Substitutions in a minibinder against an Actinomycetes YCII-related domain-containing protein

The target was a YCII-related domain-containing protein from Actinomycetes: MTSFAVHYTYADRPESLDAVRPEHRAFLRALLEAGTLLASGPLVGPSTEQPAGEDGHEGDGTPGALLLVRGRDVADVLSVLDDDPFARAGLVAHRSVRRWDPVIGPFAS

The starting design was a 68-residue minibinder: SPEERALRTYERYLERKRFRLLRTFVREFARNREGRLSDPSEREAVRRFEEGLLRQVDRSEAEAAARQ

In silico complex, binder last:
Amino acid sequence: MTSFAVHYTYADRPESLDAVRPEHRAFLRALLEAGTLLASGPLVGPSTEQPAGEDGHEGDGTPGALLLVRGRDVADVLSVLDDDPFARAGLVAHRSVRRWDPVIGPFAS
Amino acid sequence: SPEERALRTYERYLERKRFRLLRTFVREFARNREGRLSDPSEREAVRRFEEGLLRQVDRSEAEAAARQ
């Protein structure tokens, strides 16, 4: 089991996001208590390292989240996160997953 | 112990009838626990523990549905 950084980009459906958010948080808490989730939180504000997104606007403050999770590989992480109530409701417009090897901080091995 | 803490979490979700969350918790706990073990006997014990808990979740959900 290794660690992964997952970035969500949410669909532009703020009322639906608000309605589902309690179940989304309950799902993440279950993953946290099981040891799968290390940390999560919304990504807010624009990215200063990316040019303005030509087709997605991700670098200009598009709502999203960072999740730090454990899994066997990328496919495994995506399979687990398919059960996220936001994903089941079609509220996650894009997901990227990259291996993350923490060497400094509370998650370092 | 991690197992004692896990059973408290399990019991909490079971008492609240949060069956989908309970299955997610059980599967992920077992996968994380098994992944830290190298001994085949210990890994099998974790899998049997998982199977037993999932069968109880199925029974509990069926009982809750029958009381409607």

All structures and binding effects described here were computed, and none was measured.

Tyr13→Asp, in the binder's first helix, was predicted to be severely damaging. Tyrosine had rested against target Ala30 and hydrogen-bonded to Glu33, whereas the mutant could not be placed reliably on the target. Aspartate probably lacked the reach for these contacts, and it brought a negative charge toward Glu33. The starting design remained the template.

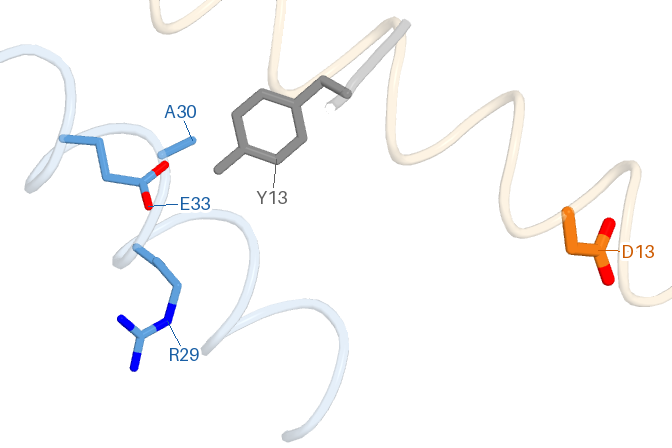
Binder Tyr13→Asp overlaid on the template's pose, with the old side chain in gray, the new one in orange and target Arg29, Ala30 and Glu33 in blue. Dashes in these pictures mark polar contacts in a single prediction; the text counts only contacts that most of the models share.

Arg31→Lys, in the binder's second helix, improved predicted binding. Arginine had formed a salt bridge with target Asp76 but lay close to the like charge of target Arg72. Lysine kept the bridge and packed against Met1, Arg72 and Asp76, suggesting that its smaller charged group fitted this mixed patch more comfortably. This mutant became the template.

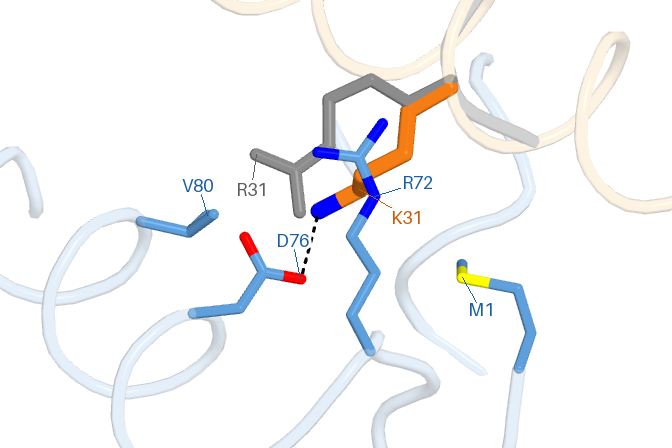
Binder Arg31→Lys with target Met1, Arg72, Asp76 and Val80.

Phe29→Trp, in the same helix, was predicted to be advantageous. Phenylalanine had only grazed target Ala34, while tryptophan settled against it, presumably because the larger ring system could reach the small methyl side chain. The substitution was carried forward.

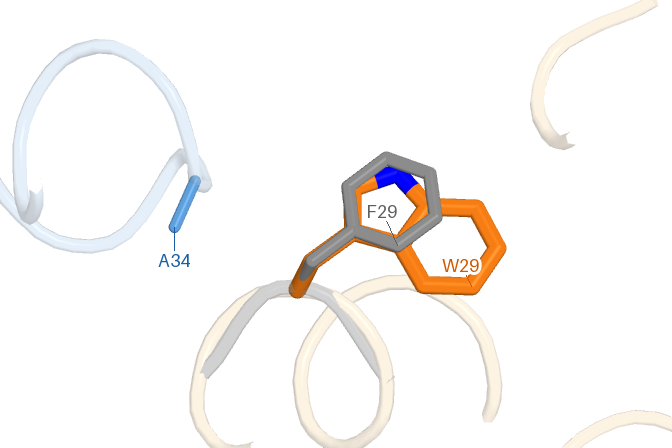
Binder Phe29→Trp beside target Ala34.

With Glu28→Ile, also in the second helix, predicted binding was sharply reduced. Glutamate had hydrogen-bonded to target Thr36 and lain against Val80. No dependable bound arrangement emerged for the mutant, plausibly because an isoleucine side chain cannot make that hydrogen bond. Glu28 was kept.

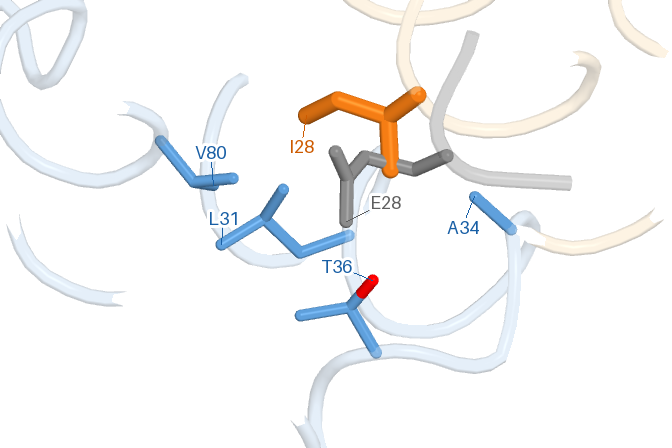
Binder Glu28→Ile with target Leu31, Ala34, Thr36 and Val80.

The second-helix mutant Phe25→His + Glu28→Trp + Trp29→Leu + Asn32→Met was predicted to bind far worse and was dropped. In the template, Phe25 had packed against target Glu33 and Ala34, and Trp29 against Ala34. Binder Glu28 and Asn32 had both hydrogen-bonded to target Thr36, with Asn32 also bonding to the Ala34 backbone and touching Gly35. The mutant's position was uncertain, and with packing and polar groups changed together, no single substitution could be blamed.

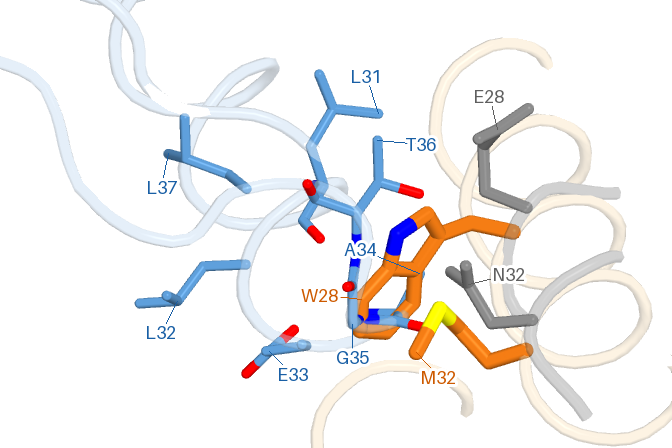
Binder Glu28→Trp + Asn32→Met overlaid on the template's pose, with target residues Leu31 through Leu37.

Leu21→Phe + Phe25→Val + Trp29→Leu + Lys31→Trp, along the same helix, greatly reduced predicted binding and was not retained. Binder Leu21 had rested on target Ala26 and Phe27. The mutant enlarged that residue, removed the aromatic rings over target Ala34 and gave up the charge that paired with Asp76. Any of these could have mattered, and there was no trustworthy model of the complex to separate them.

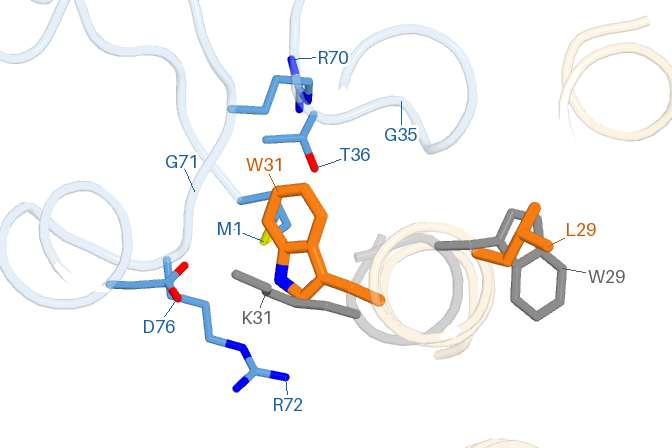
Binder Lys31→Trp + Trp29→Leu overlaid on the template's pose, near target Met1, Thr36, Arg72 and Asp76.

Tyr13→Trp was predicted to be highly damaging, so the template stood. The tyrosine's contacts with target Ala30 and Glu33 gave way to a poorly defined complex. Taken with the aspartate mutant, this suggested that the site needed tyrosine's particular shape and hydroxyl, beyond polarity or aromatic character alone.

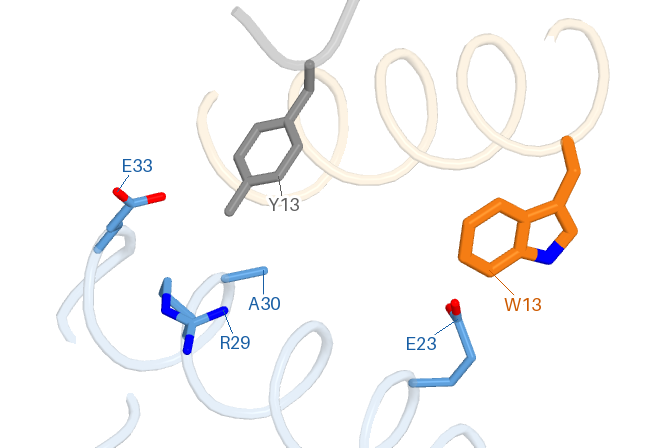
Binder Tyr13→Trp overlaid on the template's pose, with target Glu23, Arg29, Ala30 and Glu33.

Gly35→Tyr, in the binder's second helix, left predicted binding essentially unchanged. Glycine had made no lasting contact, whereas tyrosine lay against target Met1 and hydrogen-bonded to its backbone. These additions brought no evident benefit, and the substitution was not kept.

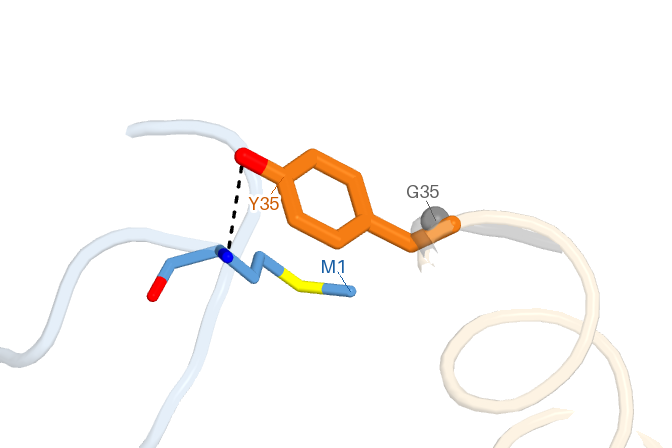
Binder Gly35→Tyr beside target Met1.

The Glu28→Asp mutant was predicted to bind worse and was set aside. Aspartate preserved the hydrogen bond to target Thr36 and the contact with Val80, and also met Leu31. Elsewhere, binder Tyr13 gained packing with target Glu33, and binder Thr24 with target Leu31. The contacts alone did not explain the loss, though the shorter side chain may have held its charge too near nonpolar surface.

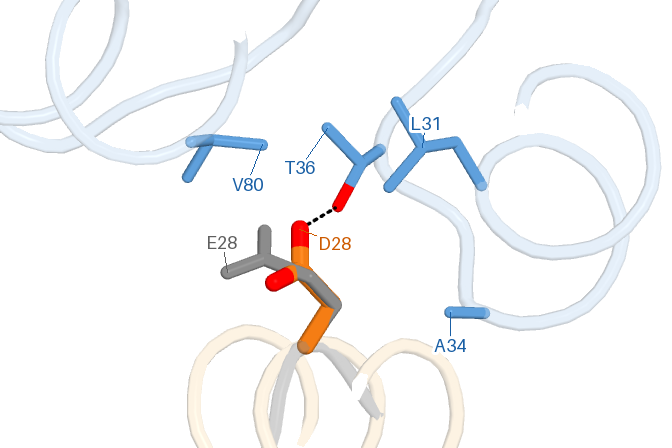
Binder Glu28→Asp with target Leu31, Ala34, Thr36 and Val80.

For Phe25→Ile, predicted binding was much reduced. Phenylalanine had covered target Glu33 and Ala34, while isoleucine touched Ala30 instead. Binder Tyr13 lost its hydrogen bond to target Glu33, Leu21 its contact with target Ala26, and Thr24 its contact with target Phe27, although Thr24 gained a hydrogen bond to target Asp83. The flat ring therefore seemed to help seat the wider interface, and it stayed in the template.

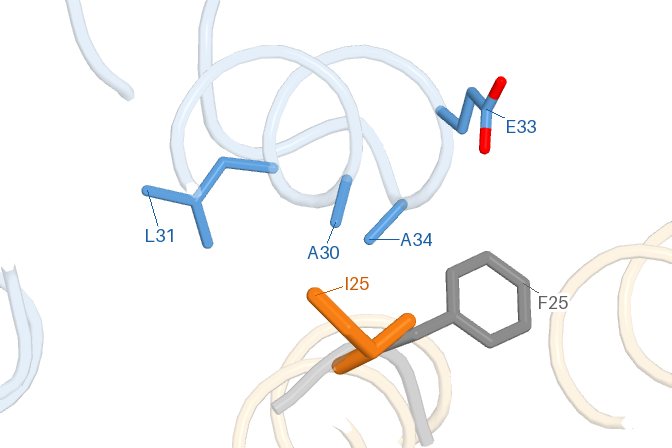
Binder Phe25→Ile with target Ala30, Leu31, Glu33 and Ala34.

Thr9→Ile + Glu15→Gly + Arg20→Trp + Leu22→Ala, spanning the first two helices, was predicted to be advantageous and became the template. Arg20 had sat against the similarly charged target Arg88, whereas tryptophan lay on target Phe27 and Pro85. Ile9 packed against target Glu33 as threonine had, and positions 15 and 22 made no stable contact before or after. Binder Arg5 gained a hydrogen bond to the target Glu33 backbone, while binder Asn32 lost touch with target Gly35. Trading charge repulsion for nonpolar packing at position 20 was a plausible explanation, but no mutant isolated it.

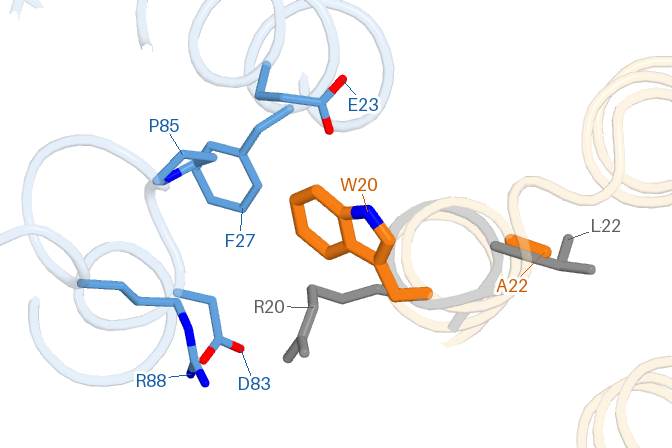
Binder Arg20→Trp + Leu22→Ala with target Glu23, Phe27, Asp83, Pro85 and Arg88.

Glu28→Asn was predicted to be tolerated, with no gain to carry forward. Asparagine held the hydrogen bond to target Thr36 and packed against Leu31 in place of Thr36 and Val80. A neutral polar group thus appeared sufficient here.

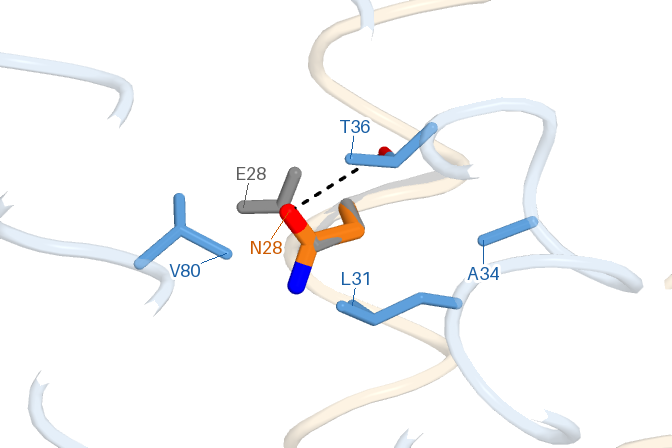
Binder Glu28→Asn with target Leu31, Ala34, Thr36 and Val80.

Glu28→Asp, repeated on the newer template, again reduced predicted binding, and glutamate remained. Like asparagine, aspartate bonded to target Thr36, touched Leu31 and lost Val80. Since the two are nearly the same size, the likely penalty was charge on a short side chain, which glutamate's extra length may have avoided.

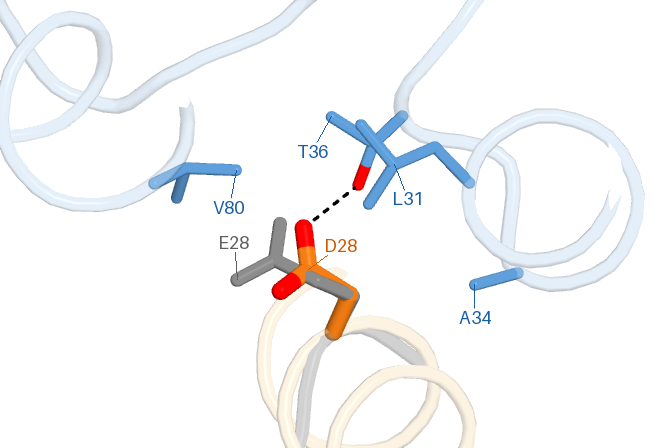
Binder Glu28→Asp among target Leu31, Ala34, Thr36 and Val80.

Thr24→Phe, in the second helix, was predicted to be damaging and was not adopted. Threonine had touched target Phe27, and phenylalanine extended this to Leu31, Val80 and Asp83. Binder Glu28 also reached target Leu31, but binder Leu21 came away from target Phe27. The bulky ring may have made its contacts at the expense of its neighbor's fit.

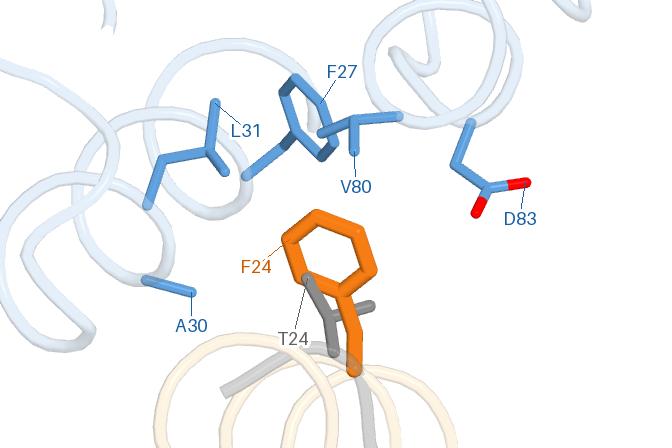
Binder Thr24→Phe with target Phe27, Ala30, Leu31, Val80 and Asp83.

After Arg18→Ser + Gly35→Ala + Arg36→Glu + Gly52→Asp, predicted binding was about the same, and the template was retained. Serine, in the loop between the first two helices, gave up arginine's salt bridge to target Glu23. Binder Ala35 picked up target Met1 as Lys31 released it, while positions 36 and 52, in the second and third helices, had no persistent contact in either form. The bridge was either dispensable or offset by the other changes.

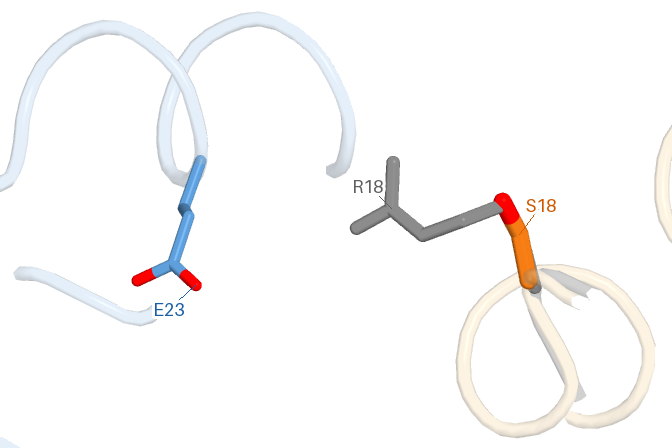
Binder Arg18→Ser near target Glu23.

The Lys31→Leu mutant was predicted to bind worse. Leucine still lay against target Met1 and Arg72, and binder Asn32 regained target Gly35, but the packing and salt bridge with target Asp76 disappeared. This implied that lysine's charge contributed along with its hydrocarbon stem, and lysine was kept.

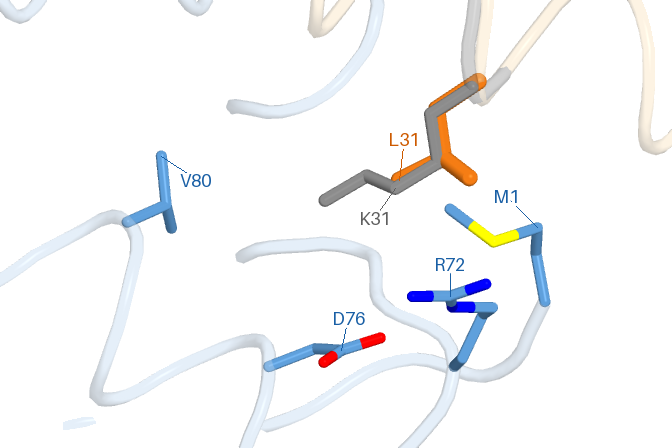
Binder Lys31→Leu with target Met1, Arg72, Asp76 and Val80.

Glu51→Asp, in the third helix, had no appreciable effect on predicted binding. Neither residue engaged the target consistently, and the charge was conserved. The template did not change.

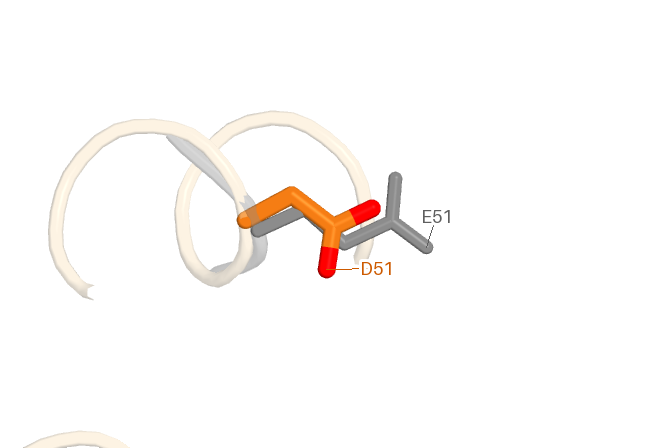
Binder Glu51→Asp, with no target residue near enough to be drawn.

Asn32→Phe was predicted to be strongly damaging and was discarded. Asparagine had hydrogen-bonded to target Thr36 and the backbone of Ala34, and the mutant found no convincing placement. A phenyl ring could not replace those bonds and may also have crowded the target's loop.

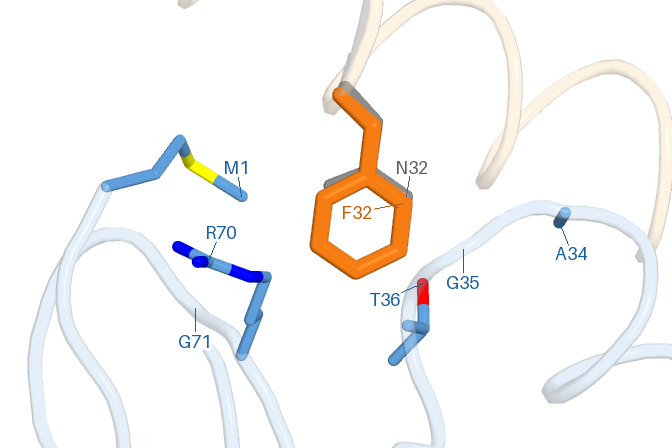
Binder Asn32→Phe overlaid on the template's pose, near target Met1, Ala34, Gly35 and Thr36.

Arg5→Lys, in the first helix, was predicted to be tolerated but offered no advantage and was not kept. Lysine lost arginine's hydrogen bond to the target Glu33 backbone and formed nothing lasting in its place, so that bond probably contributed little.

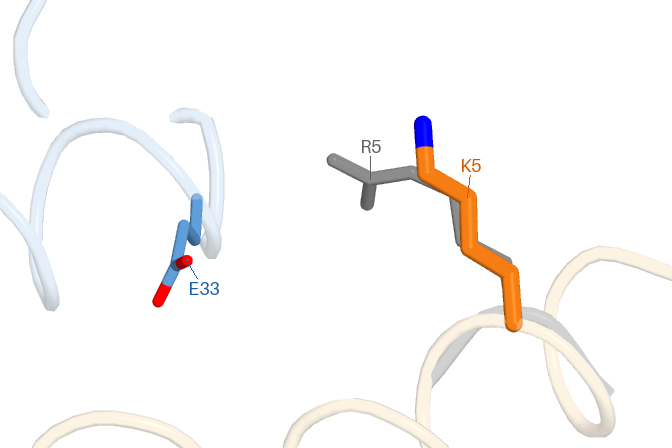
Binder Arg5→Lys near target Glu33.

The best design carried Thr9→Ile + Glu15→Gly + Arg20→Trp + Leu22→Ala + Phe29→Trp + Arg31→Lys. It was predicted to bind far better than the starting design, through a confidently modelled interface.

Its sequence was: SPEERALRIYERYLGRKRFWLARTFVREWAKNREGRLSDPSEREAVRRFEEGLLRQVDRSEAEAAARQ

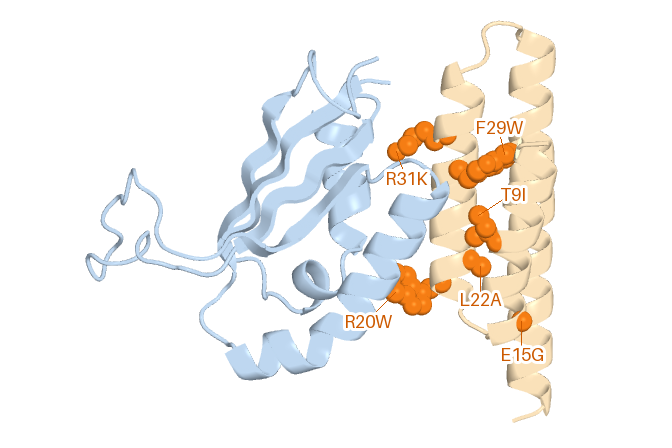
The final complex, with the target in pale blue, the binder in pale orange and side chains that differ from the start as orange spheres.

Overall, the predictions favored a binder whose second helix, supported by the first, covered the target's helical surface from Ala26 to Ala34 and offered hydrogen bonds to the adjoining loop at Thr36. On the binder, they favored Tyr13 for target Ala30 and Glu33, Phe25 over Glu33 and Ala34, and a large ring, Trp29, reaching Ala34. Target Thr36 was best served by binder Asn32 together with glutamate or asparagine at position 28. Lysine at binder position 31 suited the patch around target Arg72 and Asp76 better than arginine or leucine. Binder Trp20, on target Phe27 and Pro85, was favored only as part of a group of substitutions.

The predictions argued against aspartate or tryptophan at binder position 13, isoleucine at 25, isoleucine or aspartate at 28, and phenylalanine at 24 or 32. They were largely indifferent to the substitutions tried at positions 5, 35 and 51 and, in combination, at 18, 36 and 52. Extra contacts did not by themselves improve predicted binding, which fared best when the existing aromatic packing and central polar pairings were preserved.